Client: The target is the molybdopterin synthase sulfur carrier subunit from the Bacteroidota/Chlorobiota group.

Target sequence: MKINIRYFGPAREAVGIEIEEMIVSTGISVAGLRELLLEQHPHFSTLAGASRFAVNMDYALDSDIIPEGAEVAVIPPVAGG

Starting antibody Fv: VH: QVQLVQSGAEVKKPGSSVKVSCKASGGYDGVLTISWVRQAPGQGLEWMGWIIVYNGETNYAQKFQGRVIITADESSNTAYMELNSLKSEDTAVYYCAKNLNPRLIGGKLYPQGIFAIWGQGTMVTVSS VL: DIVLTQTPLSLPVSLGDQASISCRSSQSLLHSDGNNYLHWYLQKPGQSPKLLIYKASNRASGVPDRFSGSGSGTDFTLKISRVEAEDLGVYFCSQGLSSESATFGAGTKLELK

Structure prediction before any mutation:
């Protein structure tokens, strides 16, 4: 299935793009997507565990399933630490 | 975690063909892409090509173009590598390996040449 | 084709030593995405290769932090801070800059003195 991913703030800077399309397995969880994004974008690794994911504008848990055609937002922590 | 299990060792005569299987298990959240890599005894590693399992798209290393055929069965998550017109220099261990998730650019998938998980290898011996 | 040249081809060590292996590429491996597509594998005797480092400096899952990768463009290094018995084997660098080819270095054998 196809999904769209939007990167915000430091995550956008680490990945180098604002919007990405990706083909993933139907039934993928937020946790599964986090792992694929780490694989795809290793510069994201310092932010990955601390970043929150929103699925179609709602914050999601790692166990939540991502529906087909979803827009997923990757939202890094607010404090640059 | 994905695991790759290959078919057993084979002994072949020159001029024949061999077909090695590679079954993926354990589930994968990305697009499953399988590469084939061989290693002649005491030698280095040589990439042969890849297949995207769900759609059957392939790419072959130039050296093997015309002699190698890579196929897949999506329903069983199994990839196959067939090497034709075997010669003694084709004696090697043949590995399958899972590529990292391909990039999607302009609606087209581009596999990454990074081999995260490897099968156990299949020894193919070509002798008279 | 992109040629990878590894040095040394053989690296005798004692357990606990630091080890350093070089890989030089005939062309830059820096992709437009900002990553260097140079990877490191370990093949232990009688085993399949195992991914250690990908995209120059990222450790694969389960790889101990005594392994580190560095470099950019054409010059890359794998370092092992304290060699253990399980680290012995042949180390290969590999490139996968385009989806149409992948190449490997000739290998560096890490072995006991």
């Amino acid at each position: 299935m196809k999904i769209n991913i939007r990167y915000f703030g430091p995550a956008r800077e680490a990945v180098g793009i604002e919007i990405e399309e990706m083909i993933v397995s139907t039934g993928i969880s937020v946790a599964g997507l986090r792992e694929l994004l780490l694989e795809q974008h290793p510069h994201f690794s310092t932010l990955a565990g601390a970043s929150r994911f929103a699925v179609n504008m709602d914050y999601a848990l790692d166990s939540d399933i991502i529906p087909e055609g979803a827009e997923v937002a990757v939202i890094p922590p607010v404090a640059g630490g | 975690q994905v695991q790759l299990v290959q078919s057993g060792a084979e002994v072949k005569k020159p001029g024949s063909s061999v077909k090695v299987s590679c079954k993926a298990s354990g589930g994968y959240d990305g697009v499953l892409t399988i590469s084939w890599v061989r290693q002649a005894p005491g030698q280095g590693l040589e990439w042969m090509g890849w297949i995207i399992v769900y759609n059957g798209e392939t790419n072959y290393a130039q050296k093997f173009q015309g002699r190698v055929i890579i196929t897949a069965d999506e329903s069983s998550n199994t990839a196959y590598m067939e090497l034709n017109s075997l010669k003694s220099e084709d004696t090697a261990v043949y590995y399958c390996a899972k590529n990292l998730n391909p990039r999607l650019i302009g609606g087209k998938l581009y596999p990454q040449g990074i081999f995260a998980i490897w099968g156990q290898g299949t020894m193919v011996t070509v002798s008279s | 084709d992109i040629v990878l040249t590894q040095t040394p081809l053989s690296l005798p060590v004692s357990l606990g030593d630091q080890a350093s292996i070089s890989c030089r590429s005939s062309q830059s491996l820096l992709h437009s995405d900002g990553n260097n597509y140079l990877h490191w594998y370990l093949q232990k005797p009688g085993q399949s290769p195992k991914l250690l480092i990908y995209k120059a400096s990222n450790r694969a899952s389960g790889v101990p932090d005594r392994f580190s990768g560095s470099g950019s463009g054409t010059d890359f290094t794998l370092k092992i801070s304290r060699v253990e018995a399980e680290d012995l084997g042949v180390y290969f660098c590999s490139q996968g800059l385009s989806s149409e080819s992948a190449t490997f270095g000739a290998g560096t054998k890490l072995e006991l003195k």

Consultant: Every structure and binding outcome here is predicted, not measured.

Client: Numbering each chain sequentially, I start with N to G at VH position 99, in CDR-H3, where the asparagine has no stable target contact. Might this mutant be expected to bind more poorly?

Consultant: No; it is predicted to bind better, and becomes the reference for comparison. G99 makes no stable contact either, but the VH N101 backbone gains a hydrogen bond to target Q40. Glycine may let the loop settle more favorably.

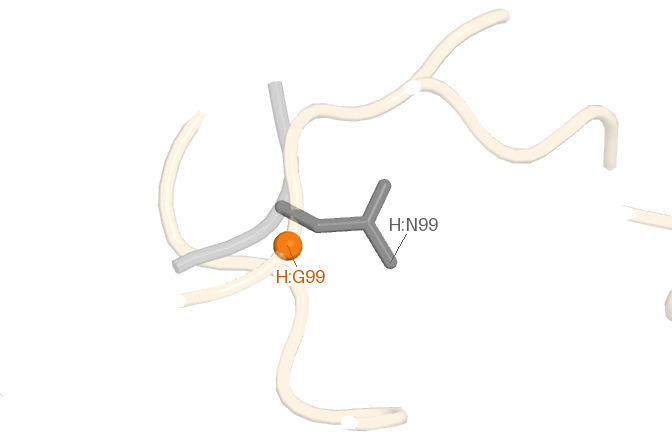
N to G at VH position 99, old side chain gray and new orange, with no target residue (blue in other close-ups) near enough to draw. These views use one predicted model apiece and draw its polar contacts as dashes; the text follows the consensus of the predictions, so the two can differ.

Client: VH Q112, in CDR-H3, hydrogen-bonds to target Q40. Is the mutant with Q to K at position 112 a poorer binder than the reference?

Consultant: Yes, a poorer one by prediction, so Q112 stays. Lysine keeps that hydrogen bond, and VH N101 now rests against target Q40. These contacts don't explain the decline.

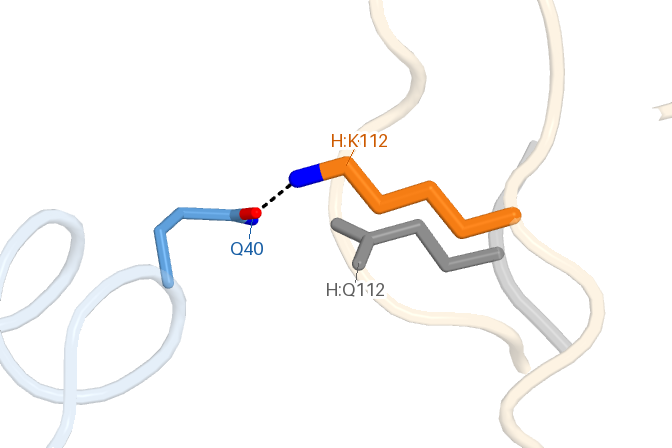
Q to K at VH position 112, with target Q40.

Client: VH L109, in CDR-H3, lies against I23 on a target strand. Tell me whether L to K at position 109 affects binding.

Consultant: It seems to: predicted binding weakens sharply, and leucine stays. The mutant has no reliable placement on the target. A charged side chain is probably a poor partner for the nonpolar isoleucine.

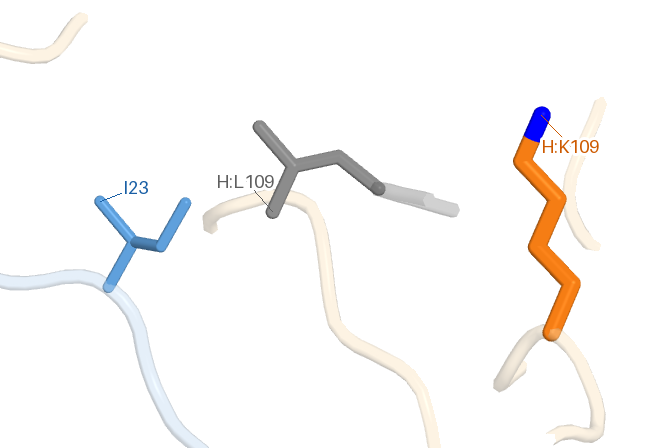
L to K at VH position 109, overlaid on the reference pose, with target I23.

Client: VH R103, in CDR-H3, only grazes target Q40. Is R to H at position 103 a neutral change for binding?

Consultant: Yes, neutral as modelled, and the reference keeps arginine. Histidine brushes Q40 just as lightly, suggesting that this marginal contact doesn't specifically need arginine.

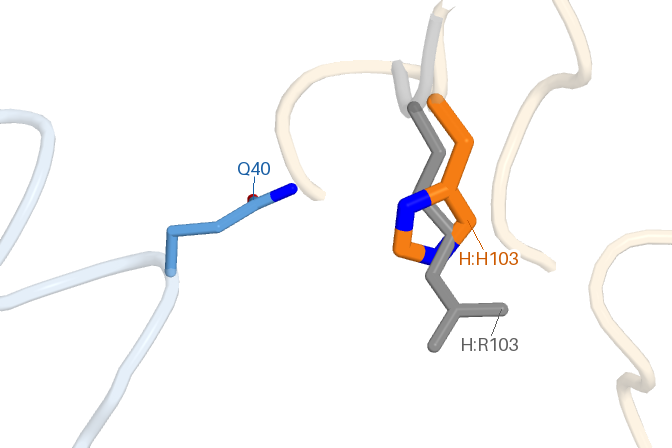
R to H at VH position 103, with target Q40.

Client: VH N101, in CDR-H3, hydrogen-bonds through its backbone to target Q40. Classify N to G at position 101 as affinity-enhancing, affinity-reducing or neutral.

Consultant: Strongly affinity-reducing in the prediction, so it is dropped. No dependable pose emerges. Although the bond uses the backbone, the asparagine side chain may help hold that backbone in place.

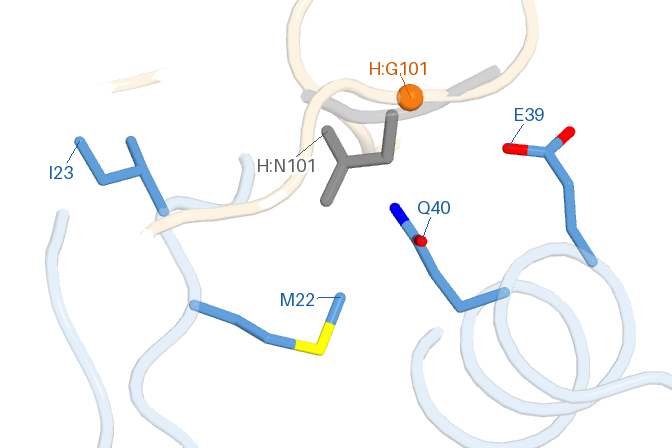
N to G at VH position 101, with target M22, I23, E39 and Q40.

Client: VH K98, in CDR-H3, scarcely reaches E39 on a target helix. Might K to R at position 98 be expected to weaken binding?

Consultant: No; better binding is expected, and this mutant becomes the reference. R98 forms a salt bridge with target E39, while VH Y28 loses its hydrogen bond to that glutamate. Arginine's longer reach and broad charged tip probably suit the carboxylate better.

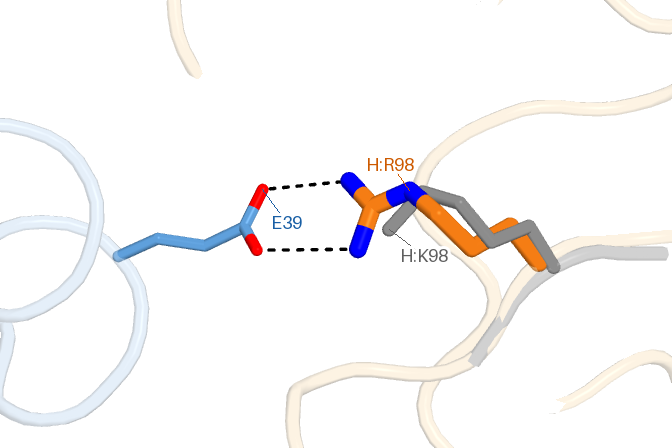
K to R at VH position 98, with target E39.

Client: Back to VH R103 and its light touch on target Q40. Does R to S at position 103 make a poorer binder than the reference?

Consultant: Yes, a poorer predicted binder, so arginine remains. Serine has no lasting target contact. Since histidine is tolerated in the earlier reference, this position may need some bulk more than a positive charge.

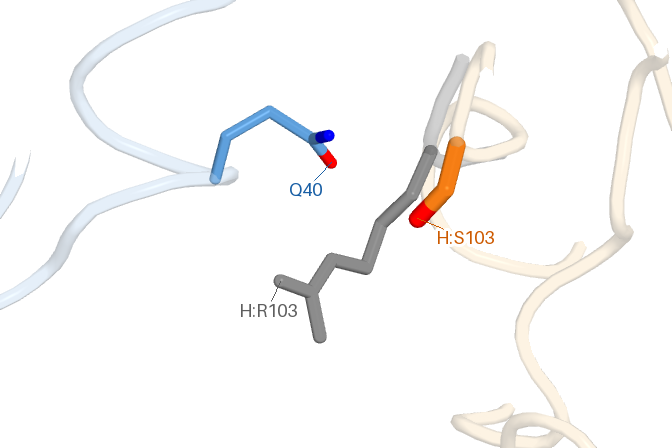
R to S at VH position 103, with target Q40.

Client: VL Y54, a framework residue, hydrogen-bonds to the backbone of target E39 and leans on target P42. Tell me whether Y to N at position 54 affects binding.

Consultant: It doesn't appear to in the prediction, and tyrosine stays. Asparagine only skims those two residues, and VH N101 loses its packing against target L36. The contacts don't explain why these losses are tolerated.

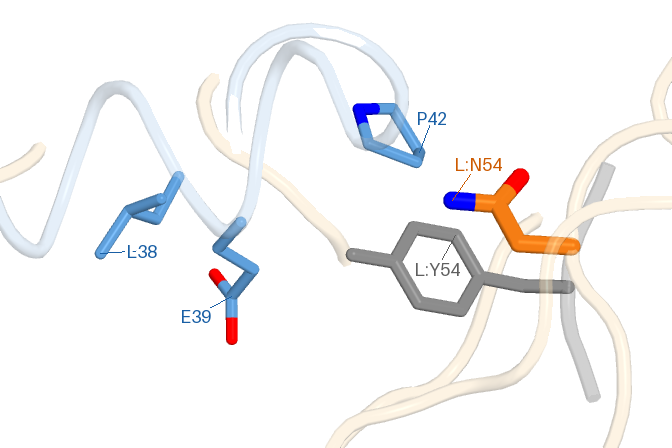
Y to N at VL position 54, with target L38, E39 and P42.

Client: VH P102, in CDR-H3, makes glancing contact with target Q40. Is P to A at position 102 neutral for binding?

Consultant: No, it is predicted to be detrimental and isn't kept. Alanine has no stable contact, and VH N101 loses its backbone bond to target Q40, though VH Y28 regains its bond to target E39. Proline's rigidity may help orient its neighbor.

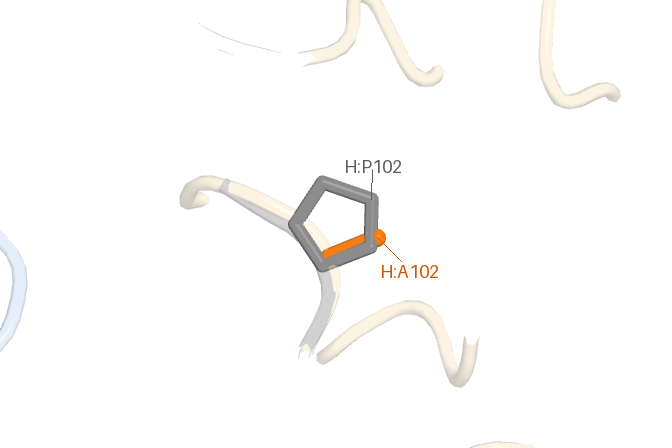
P to A at VH position 102, with no target residue close enough to draw.

Client: VH R98 holds the salt bridge to target E39. How would you classify R to F at position 98: affinity-enhancing, affinity-reducing or neutral?

Consultant: Affinity-reducing, by a wide computed margin, so R98 stays. The complex can't be modelled with confidence. Phenylalanine cannot form a salt bridge, and probably leaves the glutamate short of a polar partner.

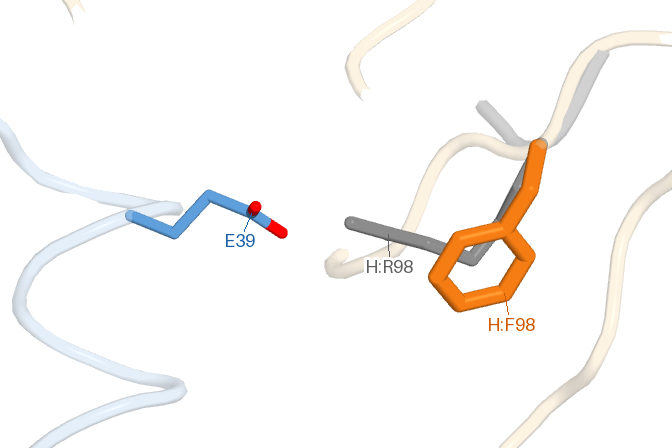
R to F at VH position 98, overlaid on the reference pose, with target E39.

Client: In the present reference, VH N101 hydrogen-bonds to the backbone of target I23 and contacts target L36, alongside its backbone bond to target Q40. Might N to G at position 101 be expected to bind more poorly in this setting?

Consultant: Yes, far poorer binding is expected, and asparagine stays. Again there is no trustworthy pose. Glycine presumably removes a side chain that helps bridge the target's strand and helix.

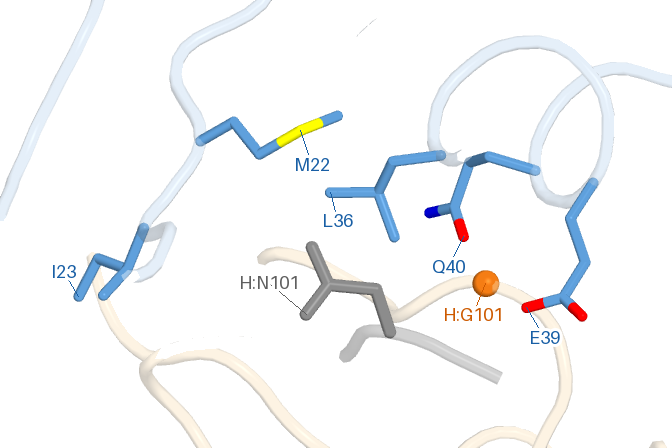
N to G at VH position 101, overlaid on the reference pose, with target M22, I23, L36, E39 and Q40.

Client: Now two VH substitutions together: G to H at position 30 and N to L at position 101. G30, in CDR-H1, lightly touches target I23, V24, S25 and L36, and N101 has the contacts just described. Is this mutant a poorer binder than the reference?

Consultant: Yes, much poorer by prediction, and neither substitution is kept. Its placement is uncertain. Histidine might crowd the target, and leucine lacks asparagine's hydrogen-bonding side chain, but their effects can't be separated.

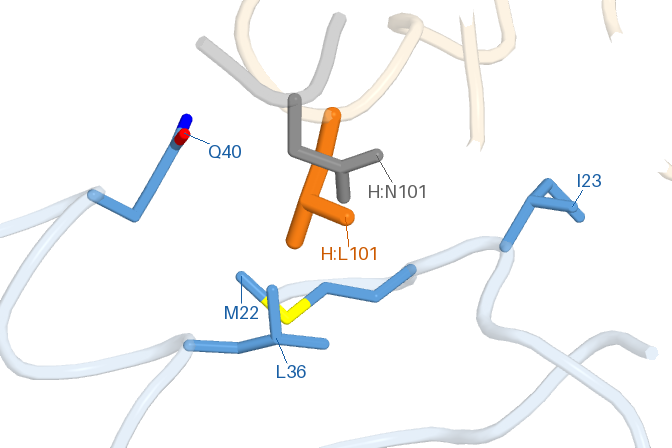
N to L at VH position 101, with target M22, I23, L36 and Q40.

Client: VH V31, in CDR-H1, sits against target I23. Tell me whether V to F at position 31 affects binding.

Consultant: It seems to: modelled binding weakens greatly, so valine remains. No convincing bound arrangement appears. Both residues are hydrophobic, so the likely problem is a ring too large for the space.

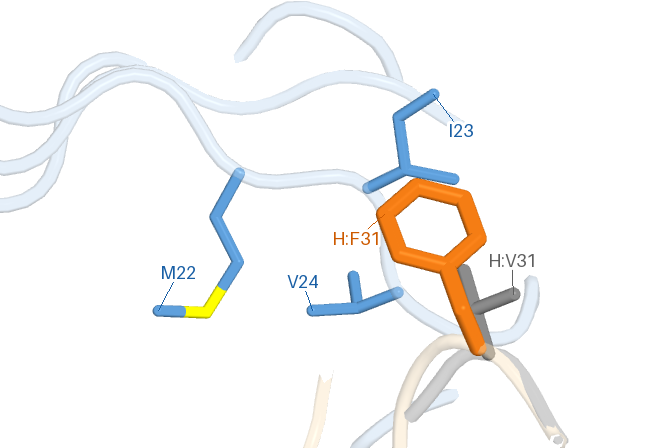
V to F at VH position 31, overlaid on the reference pose, with target M22, I23 and V24.

Client: VL N58, in CDR-L2, rests on target P42. Is N to L at position 58 neutral as far as binding goes?

Consultant: No, the computed effect is detrimental, and N58 stays. Leucine still rests on P42, so the contacts offer no clear reason.

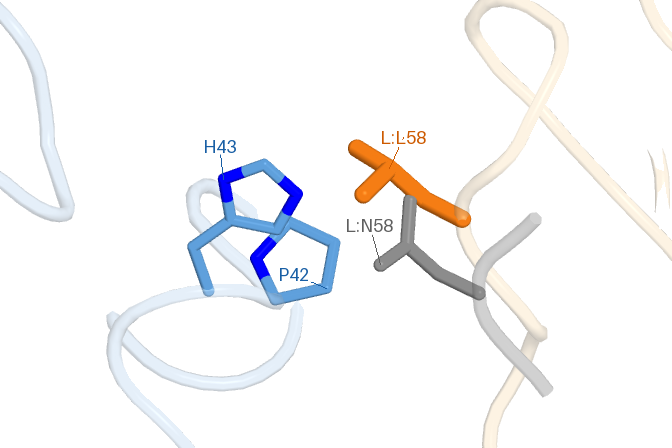
N to L at VL position 58, with target P42 and H43.

Client: VH D29, in CDR-H1, makes backbone hydrogen bonds with target S25 and lies against target I28. Classify D to T at position 29 as affinity-enhancing, affinity-reducing or neutral.

Consultant: Neutral by prediction, leaving the reference unchanged. Threonine preserves the bonds and the packing. Because the bonds use the binder's backbone, aspartate's charge probably matters little.

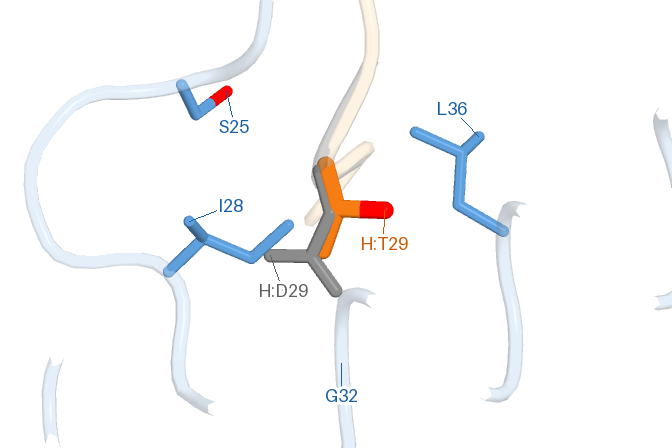
D to T at VH position 29, with target S25, I28, G32 and L36.

Client: Consider VH R98 again, paired with target E39. Might R to Y at position 98 be expected to give poorer binding?

Consultant: Yes, much poorer binding is expected, so arginine is retained. As with phenylalanine, no reliable pose results. Tyrosine's hydroxyl apparently can't stand in for a positive charge, and the ring may fit badly.

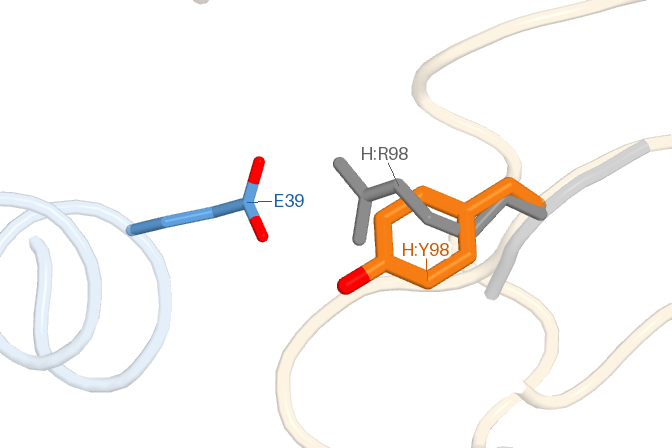
R to Y at VH position 98, overlaid on the reference pose, with target E39.

Client: Take G to I at VH position 113 together with A to L at VH position 116, both in CDR-H3. G113 has no stable target contact, and A116 just brushes target E39. Is this mutant a poorer binder than the reference?

Consultant: No, it is a better predicted binder, and both substitutions enter the reference. I113 has no stable contact either, but L116 packs against target E39, and VH N101 gains contact with target M22. Leucine may fill space beside the glutamate while isoleucine shapes the loop, though neither can be credited alone.

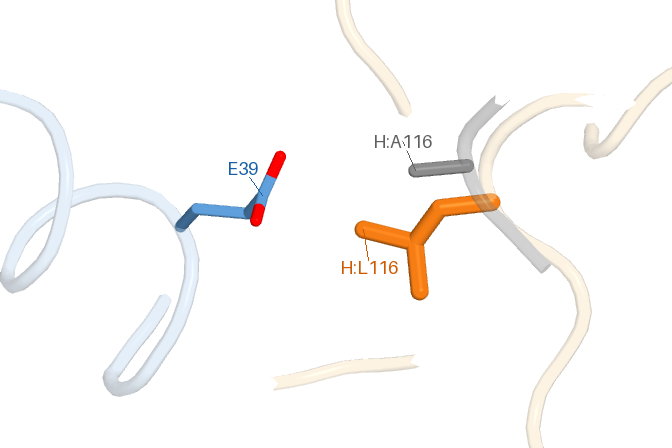
A to L at VH position 116, with target E39.

Client: VH G30 now grazes target S25 and L36. Tell me whether G to S at position 30 affects binding.

Consultant: It seems to: predicted binding falls steeply, and glycine stays. Serine makes a backbone hydrogen bond to S25 and packs against L36, while VH N101 gains packing on target Q40. Those gains don't explain the result. Perhaps the loop needs glycine's small size or backbone freedom, which would also fit the double mutant carrying histidine here.

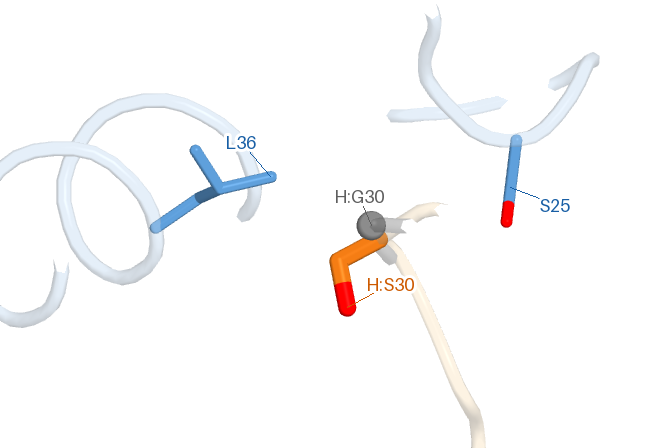
G to S at VH position 30, with target S25 and L36.

Client: Which design comes out best overall?

Consultant: The one with four VH substitutions: K to R at position 98, N to G at position 99, G to I at position 113 and A to L at position 116. It is predicted to bind far better than the start, with moderate confidence in the modelled interface.

Its sequence: VH: QVQLVQSGAEVKKPGSSVKVSCKASGGYDGVLTISWVRQAPGQGLEWMGWIIVYNGETNYAQKFQGRVIITADESSNTAYMELNSLKSEDTAVYYCARGLNPRLIGGKLYPQIIFLIWGQGTMVTVSS VL: DIVLTQTPLSLPVSLGDQASISCRSSQSLLHSDGNNYLHWYLQKPGQSPKLLIYKASNRASGVPDRFSGSGSGTDFTLKISRVEAEDLGVYFCSQGLSSESATFGAGTKLELK

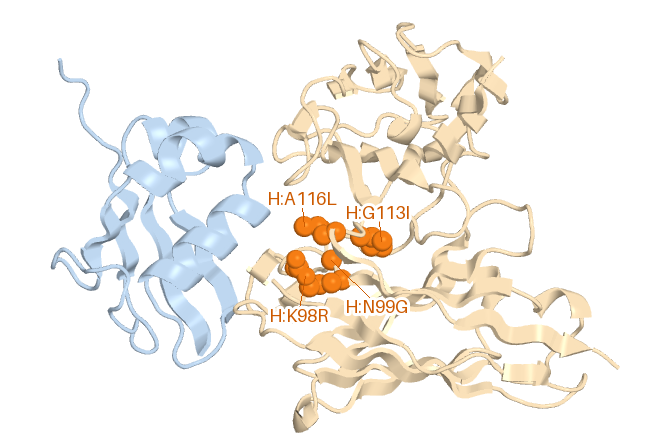
The final complex, target pale blue and binder pale orange, with side chains that differ from the start as orange spheres.

Client: What does this target want from a binder?

Consultant: At the target's helix, the predictions favor arginine at VH 98 to pair with target E39, with VH L100 and L116 packed alongside, the latter supported only together with VH I113. They favor asparagine at VH 101, linking target M22 and I23 to L36 and Q40, with VH G99 and P102 probably shaping its loop. Around target I23, they favor a hydrophobic cover that includes VH V31, L104 and L109.

Target S25 is held by the backbone of VH Y28 and D29, where threonine serves as well as aspartate, while VH 30 does best as glycine. VL Y54, K55 and N58 meet target P42, though that tyrosine appears replaceable.

The predictions argue against aromatics at VH 98, phenylalanine at VH 31, lysine at VH 109 or 112, glycine at VH 101, alanine at VH 102, serine at VH 30 or 103, and leucine at VL 58. Extra contacts alone don't ensure better predicted binding.